Researcher: The target is phosphoribosyl-ATP pyrophosphatase from Pseudomonas putida: MSDTLNRLAEVLEERKQAAPDSSYVASLYHKGLNKILEKLGEESVETIIAAKDAQISKDYSDVIYETADLWFHSLVMLSALGQHPQAVLDELERRFGLSGHDEKAARQPSA

The starting minibinder is: MSYKQKFRKFRRRVLRHFYWFHFSGKGPKLDVDAFDKLDDAPDEDFIELAKEFAKKYGQEKVYEEYLKILQ

Modeller: All structures and binding outcomes here are computed predictions, not laboratory measurements.

Researcher: The first step mutates binder valine 32 to histidine, with no reliable starting pose to show its contacts. Is that bad news for binding?

Modeller: Yes, predicted binding suffers. The variant has no credible pose either, so the cause is unclear.

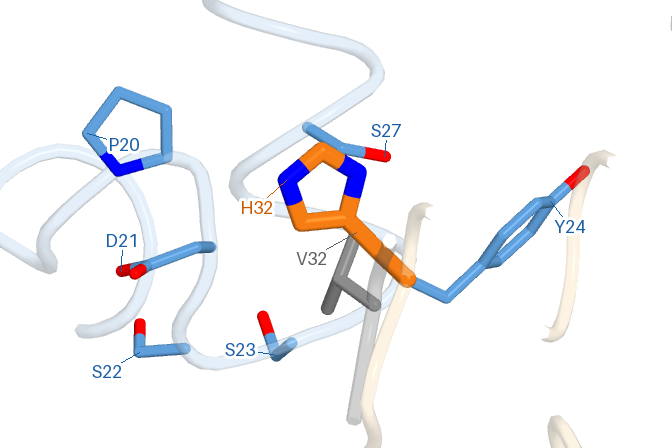
Valine 32 to histidine near target Pro20 through Tyr24 and Ser27, with the old side chain gray, the new orange and target residues blue. These views use one predicted model apiece and draw its polar contacts as dashes; a bond that most other predictions lack is treated as absent in the text.

Researcher: Does mutating binder arginine 13 to tryptophan and tryptophan 20 to lysine leave affinity intact?

Modeller: No, predicted affinity drops, still without a dependable pose to interpret.

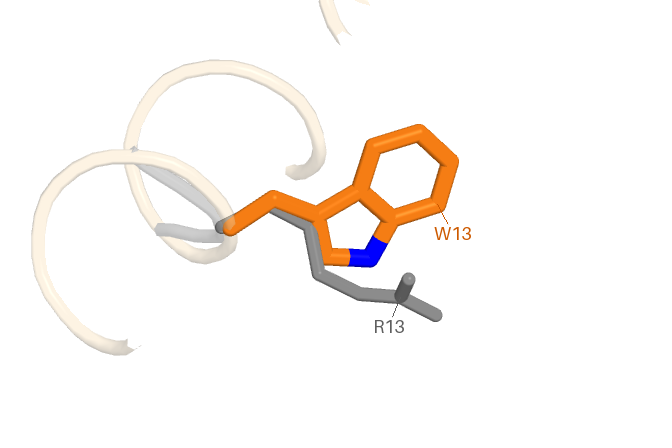
Arginine 13 to tryptophan, with the old binder overlaid on the new pose.

Researcher: Do histidine 17 to phenylalanine and phenylalanine 21 to lysine make this a better or worse binder?

Modeller: A worse one, as modelled. Its placement remains uncertain, and the starting design stays the current lead.

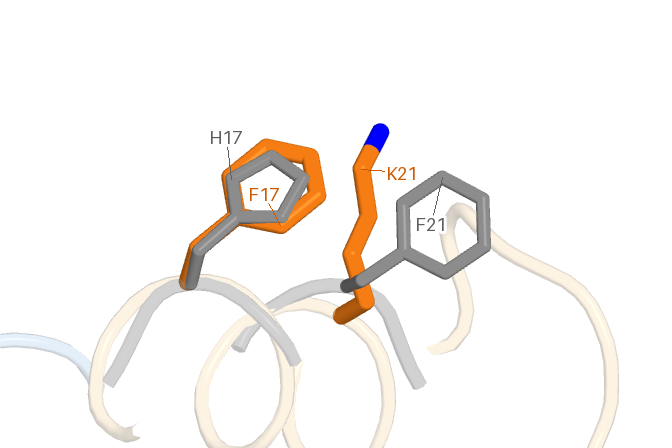
Histidine 17 to phenylalanine and phenylalanine 21 to lysine, with the old binder overlaid on the new pose.

Researcher: Is binder tyrosine 19 to methionine a gain, a loss or neutral?

Modeller: A large predicted gain, making it the current lead. The binder now docks, with Met19 in its first helix against target Tyr24 and His73. A flexible chain probably fits where a rigid ring cannot.

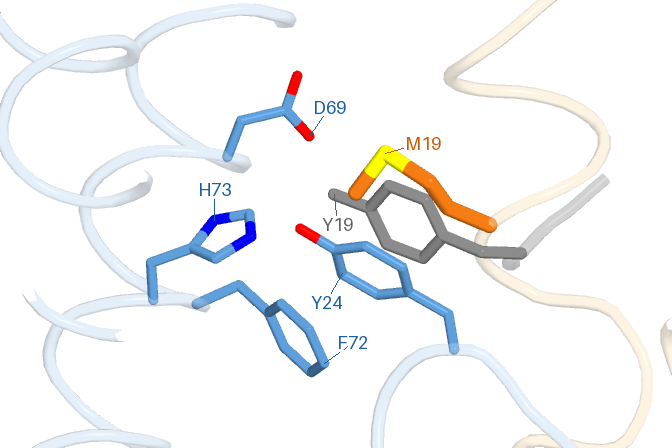
Tyrosine 19 to methionine near target Tyr24, Asp69, Phe72 and His73.

Researcher: Binder loop residue His22 rests on target Ser22. Would histidine 22 to phenylalanine help or hurt?

Modeller: Neither, really, in the prediction, so it isn't kept. Phe22 meets target Ser23 and forms a backbone hydrogen bond with Tyr24, but binder Phe23 leaves target Leu8 and Leu12, perhaps cancelling the benefit.

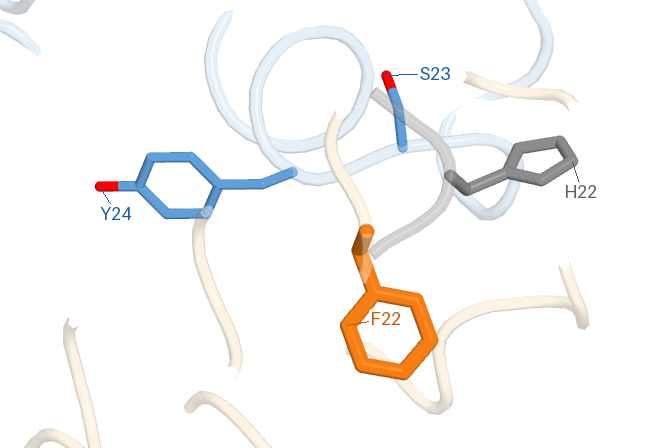
Histidine 22 to phenylalanine near target Ser23 and Tyr24, with the old binder overlaid.

Researcher: In the binder's first helix, Phe7 has no lasting target contact and Lys9 pairs with target Asp62. Would phenylalanine 7 to methionine plus lysine 9 to arginine give a stronger or weaker candidate?

Modeller: Neither; predicted binding seems equivalent, and the current lead stands. Arg9 adds a salt bridge to target Asp59, possibly offset by binder Arg12 losing its bridge to target Glu46.

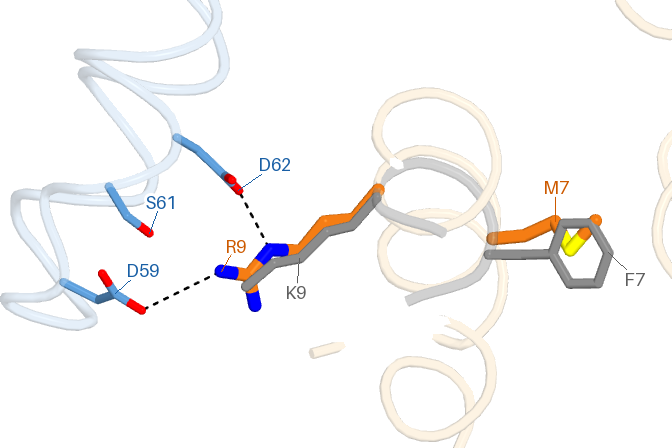
Lysine 9 to arginine and phenylalanine 7 to methionine, with target Asp59, Ser61 and Asp62.

Researcher: Binder Phe21 grazes target Ser22 and Ser23, while binder Asp33 has no regular target partner. Are phenylalanine 21 to lysine and aspartate 33 to glutamate bad news?

Modeller: Yes, modelled binding suffers. Neither new residue holds the target, and binder Arg16 trades its salt bridge with target Glu66 for Glu43. Either mutation could be responsible.

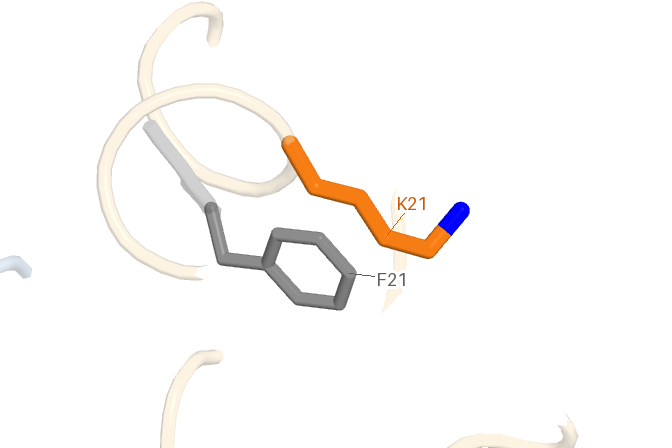
Phenylalanine 21 to lysine in the binder.

Researcher: Binder loop residue Leu30 lies against target Tyr24 and Ser23, and bonds backbone to backbone with Ser22. Does leucine 30 to threonine leave affinity intact?

Modeller: No, predicted affinity falls sharply, and the binder no longer docks reliably. Threonine is probably too short and polar to anchor this loop against the target's aromatic ring.

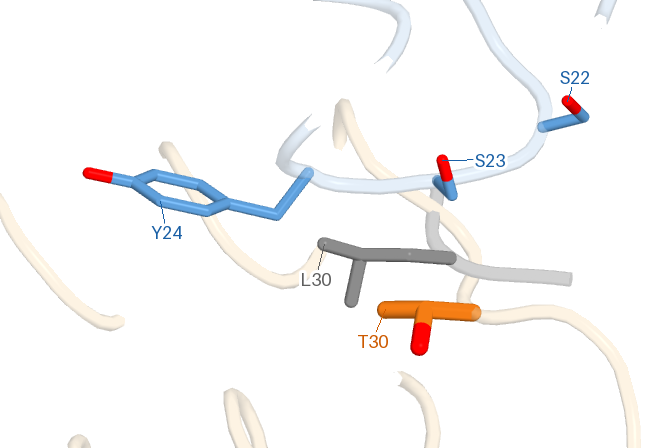
Leucine 30 to threonine near target Ser22, Ser23 and Tyr24.

Researcher: Next door, binder Lys29 touches target Ser22. Does lysine 29 to threonine make a better or worse binder?

Modeller: A better one, by prediction, and it becomes the current lead. Thr29 still touches target Ser22 and some contacts elsewhere disappear, so the contacts don't explain the gain.

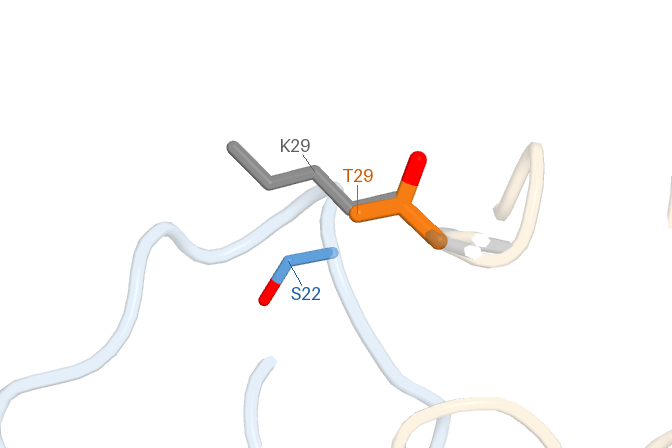
Lysine 29 to threonine beside target Ser22.

Researcher: Asp33, in the binder's second helix, makes no stable target contact. Is aspartate 33 to glutamate alone a gain, a loss or neutral?

Modeller: Probably a loss in predicted binding. Glu33 also finds no partner. Contacts shift around binder Arg8 and Arg12, but offer no clear cause.

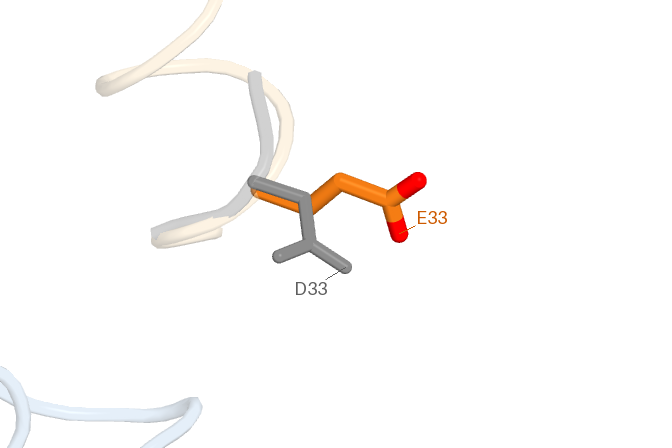
Aspartate 33 to glutamate in the binder.

Researcher: Arg12, in the binder's first helix, forms salt bridges with target Glu43, Glu66 and Asp69. Would arginine 12 to histidine help or hurt?

Modeller: Hurt, the prediction says. His12 hydrogen-bonds to target Glu43 and Glu66, but the salt bridges go. This acidic cluster likely prefers a long, positive side chain to a shorter, mostly neutral one.

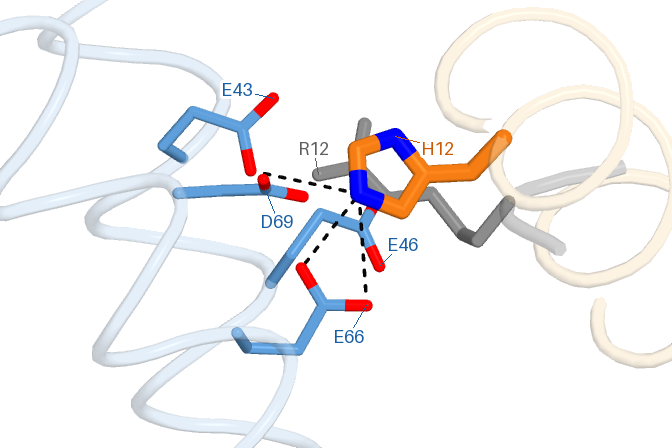
Arginine 12 to histidine near target Glu43, Glu46, Glu66 and Asp69.

Researcher: Binder His22 still touches target Ser22. With binder Thr29 present, would histidine 22 to phenylalanine give a stronger or weaker candidate?

Modeller: Weaker, it seems from the model. Phe22 makes the same contacts as before, but now binder Met19 loses target His73 and binder Trp20 loses target Leu8. Its cost may depend on the surrounding loop.

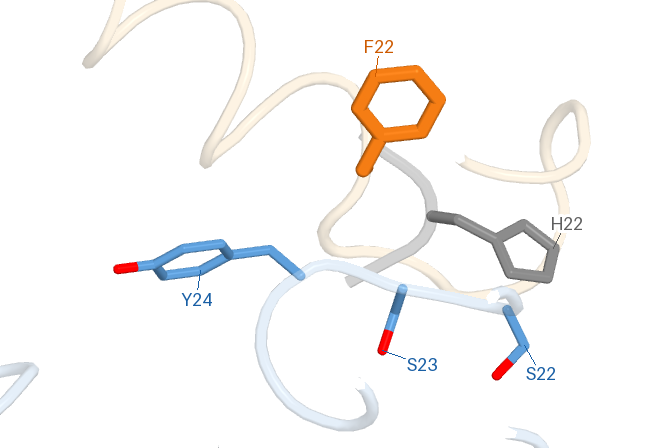
Histidine 22 to phenylalanine near target Ser22, Ser23 and Tyr24.

Researcher: Binder loop residue Phe23 nestles among target Leu8, Val11, Leu12, Val25 and Phe72, and binder Asp36 pairs with target Lys31. Are phenylalanine 23 to methionine and aspartate 36 to tryptophan bad news?

Modeller: Yes, predicted binding suffers badly. Met23 misses target Leu8 and Leu12. Trp36 spreads over target Tyr24, Leu28 and nearby lysines but forfeits the salt bridge. Poorer hydrophobic filling, the lost charge or both may be responsible.

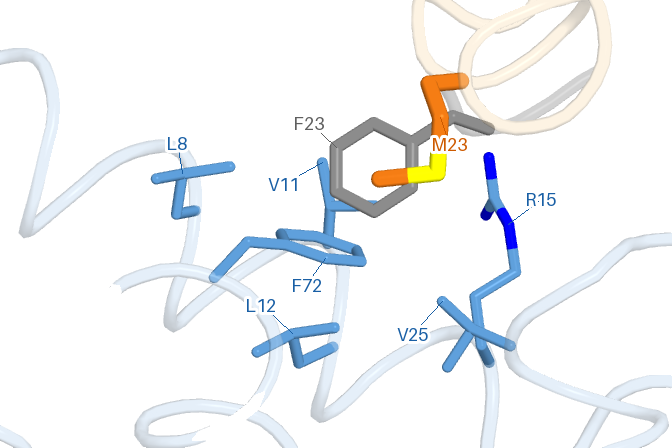
Phenylalanine 23 to methionine among target Leu8, Val11, Leu12, Arg15, Val25 and Phe72.

Researcher: Binder Met19 contacts target Tyr24 and His73, while binder Phe21 brushes target Ser22 and Ser23. Do methionine 19 to arginine and phenylalanine 21 to glutamate leave affinity intact?

Modeller: No, computed affinity drops. Arg19 keeps target Tyr24 but loses His73 and sits near Lys39, while binder Glu21 finds no partner. Repulsion without a compensating salt bridge at position 19 may contribute, though neither mutation is isolated.

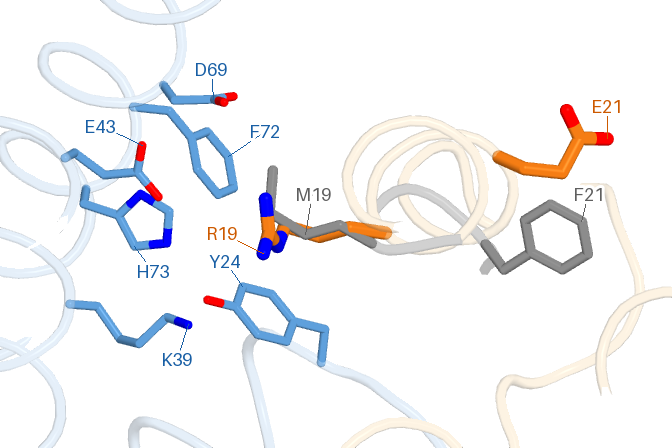
Methionine 19 to arginine and phenylalanine 21 to glutamate, with target Tyr24, Lys39, Glu43, Asp69, Phe72 and His73.

Researcher: Binder Lys9 pairs with target Asp62, and binder Met19 sits as before. Do lysine 9 to arginine and methionine 19 to arginine make a better or worse binder?

Modeller: A better one, as predicted, and both enter the current lead. Arg9 bridges target Asp59 and Asp62 and hydrogen-bonds to Ser61. Arg19 still lies near target Lys39, but now keeps Tyr24 and His73 and bridges Glu43 and Asp69. Matching the target's acidic surface probably helps, though each mutation brought no gain with a different partner, so neither earns sole credit.

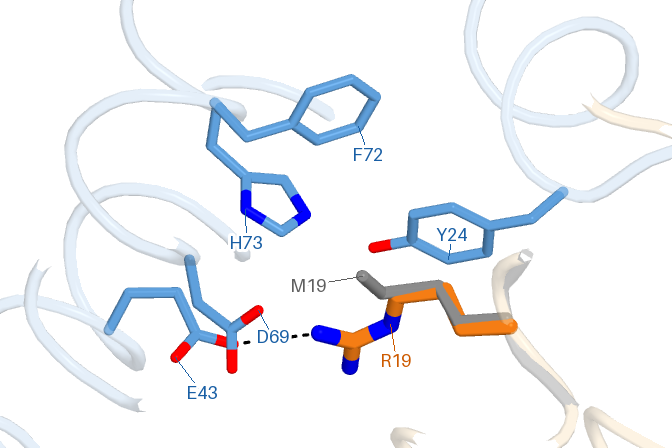
Methionine 19 to arginine near target Tyr24, Glu43, Asp69, Phe72 and His73.

Researcher: Binder Ser24 skims target Val11 and Arg15, and binder Val32 rests on target Asp21, Ser23 and Ser27. Is serine 24 to proline with valine 32 to proline a gain, a loss or neutral?

Modeller: A large predicted loss. Pro24 only grazes target Arg15, and Pro32 loses target Ser23. Proline restricts the backbone and lacks an amide hydrogen, so it may distort the loop, the second helix or both.

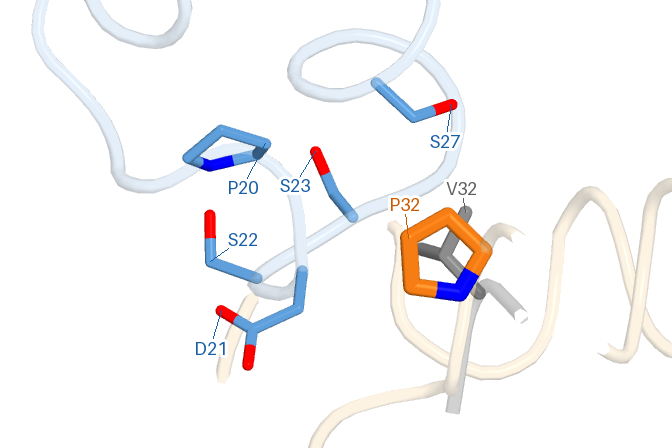
Valine 32 to proline near target Pro20 through Ser23 and Ser27.

Researcher: Binder loop residue Gly25 lightly touches target Arg15. Would glycine 25 to aspartate help or hurt?

Modeller: Hurt, and greatly, in the prediction. Asp25 only brushes target Arg15, forming no salt bridge. Binder Leu30 loses its backbone bond to target Ser22, and binder Arg19 its bridge to target Asp69. The loop may need glycine's backbone freedom.

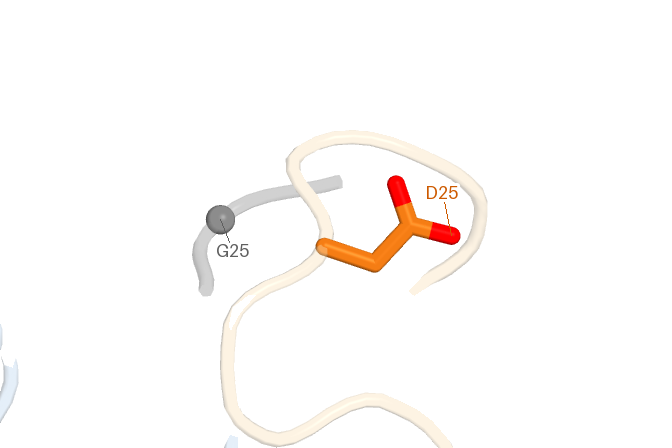
Glycine 25 to aspartate, with the old binder overlaid on the new pose.

Researcher: Which design is best overall?

Modeller: The one carrying lysine 9 to arginine, tyrosine 19 to arginine and lysine 29 to threonine. It has a confidently modelled interface and far better predicted binding than the start: MSYKQKFRRFRRRVLRHFRWFHFSGKGPTLDVDAFDKLDDAPDEDFIELAKEFAKKYGQEKVYEEYLKILQ

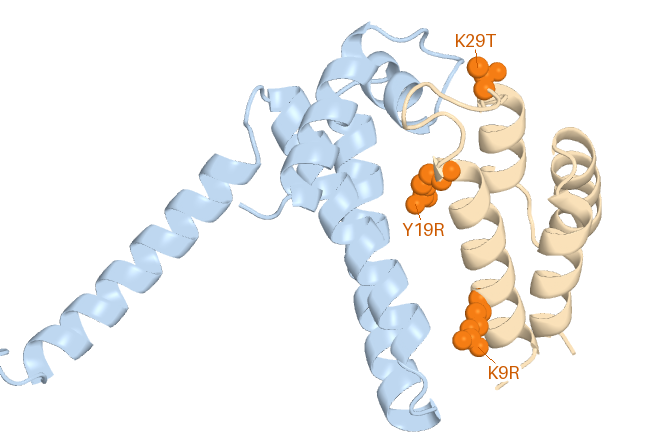
The final complex, with the target pale blue, the binder pale orange and side chains that differ from the start as orange spheres.

Researcher: What does this target want from a binder?

Modeller: The predictions favor a positive helical face, with binder arginines at 8, 9, 12, 13 and 16 meeting the target's acidic residues from Glu43 to Asp69. Binder position 19 suits a long, flexible chain against target Tyr24 and His73: methionine, or arginine when it also reaches those acids.

They also favor hydrophobic anchors, with binder Phe23 in the patch around target Leu8 and Phe72, binder Trp20 on target Phe72, and binder Leu30 and Phe35 on target Tyr24. Binder Thr29 is preferred to lysine, and binder Asp36 and Asp39 complement target Lys31 and Lys39.

In the binder, they disfavor histidine at 12, threonine at 30 and aspartate at 25, and phenylalanine at 22 offers no gain. From paired mutations only, they also warn against prolines at 24 and 32, charge at 21, and replacing Phe23 and Asp36.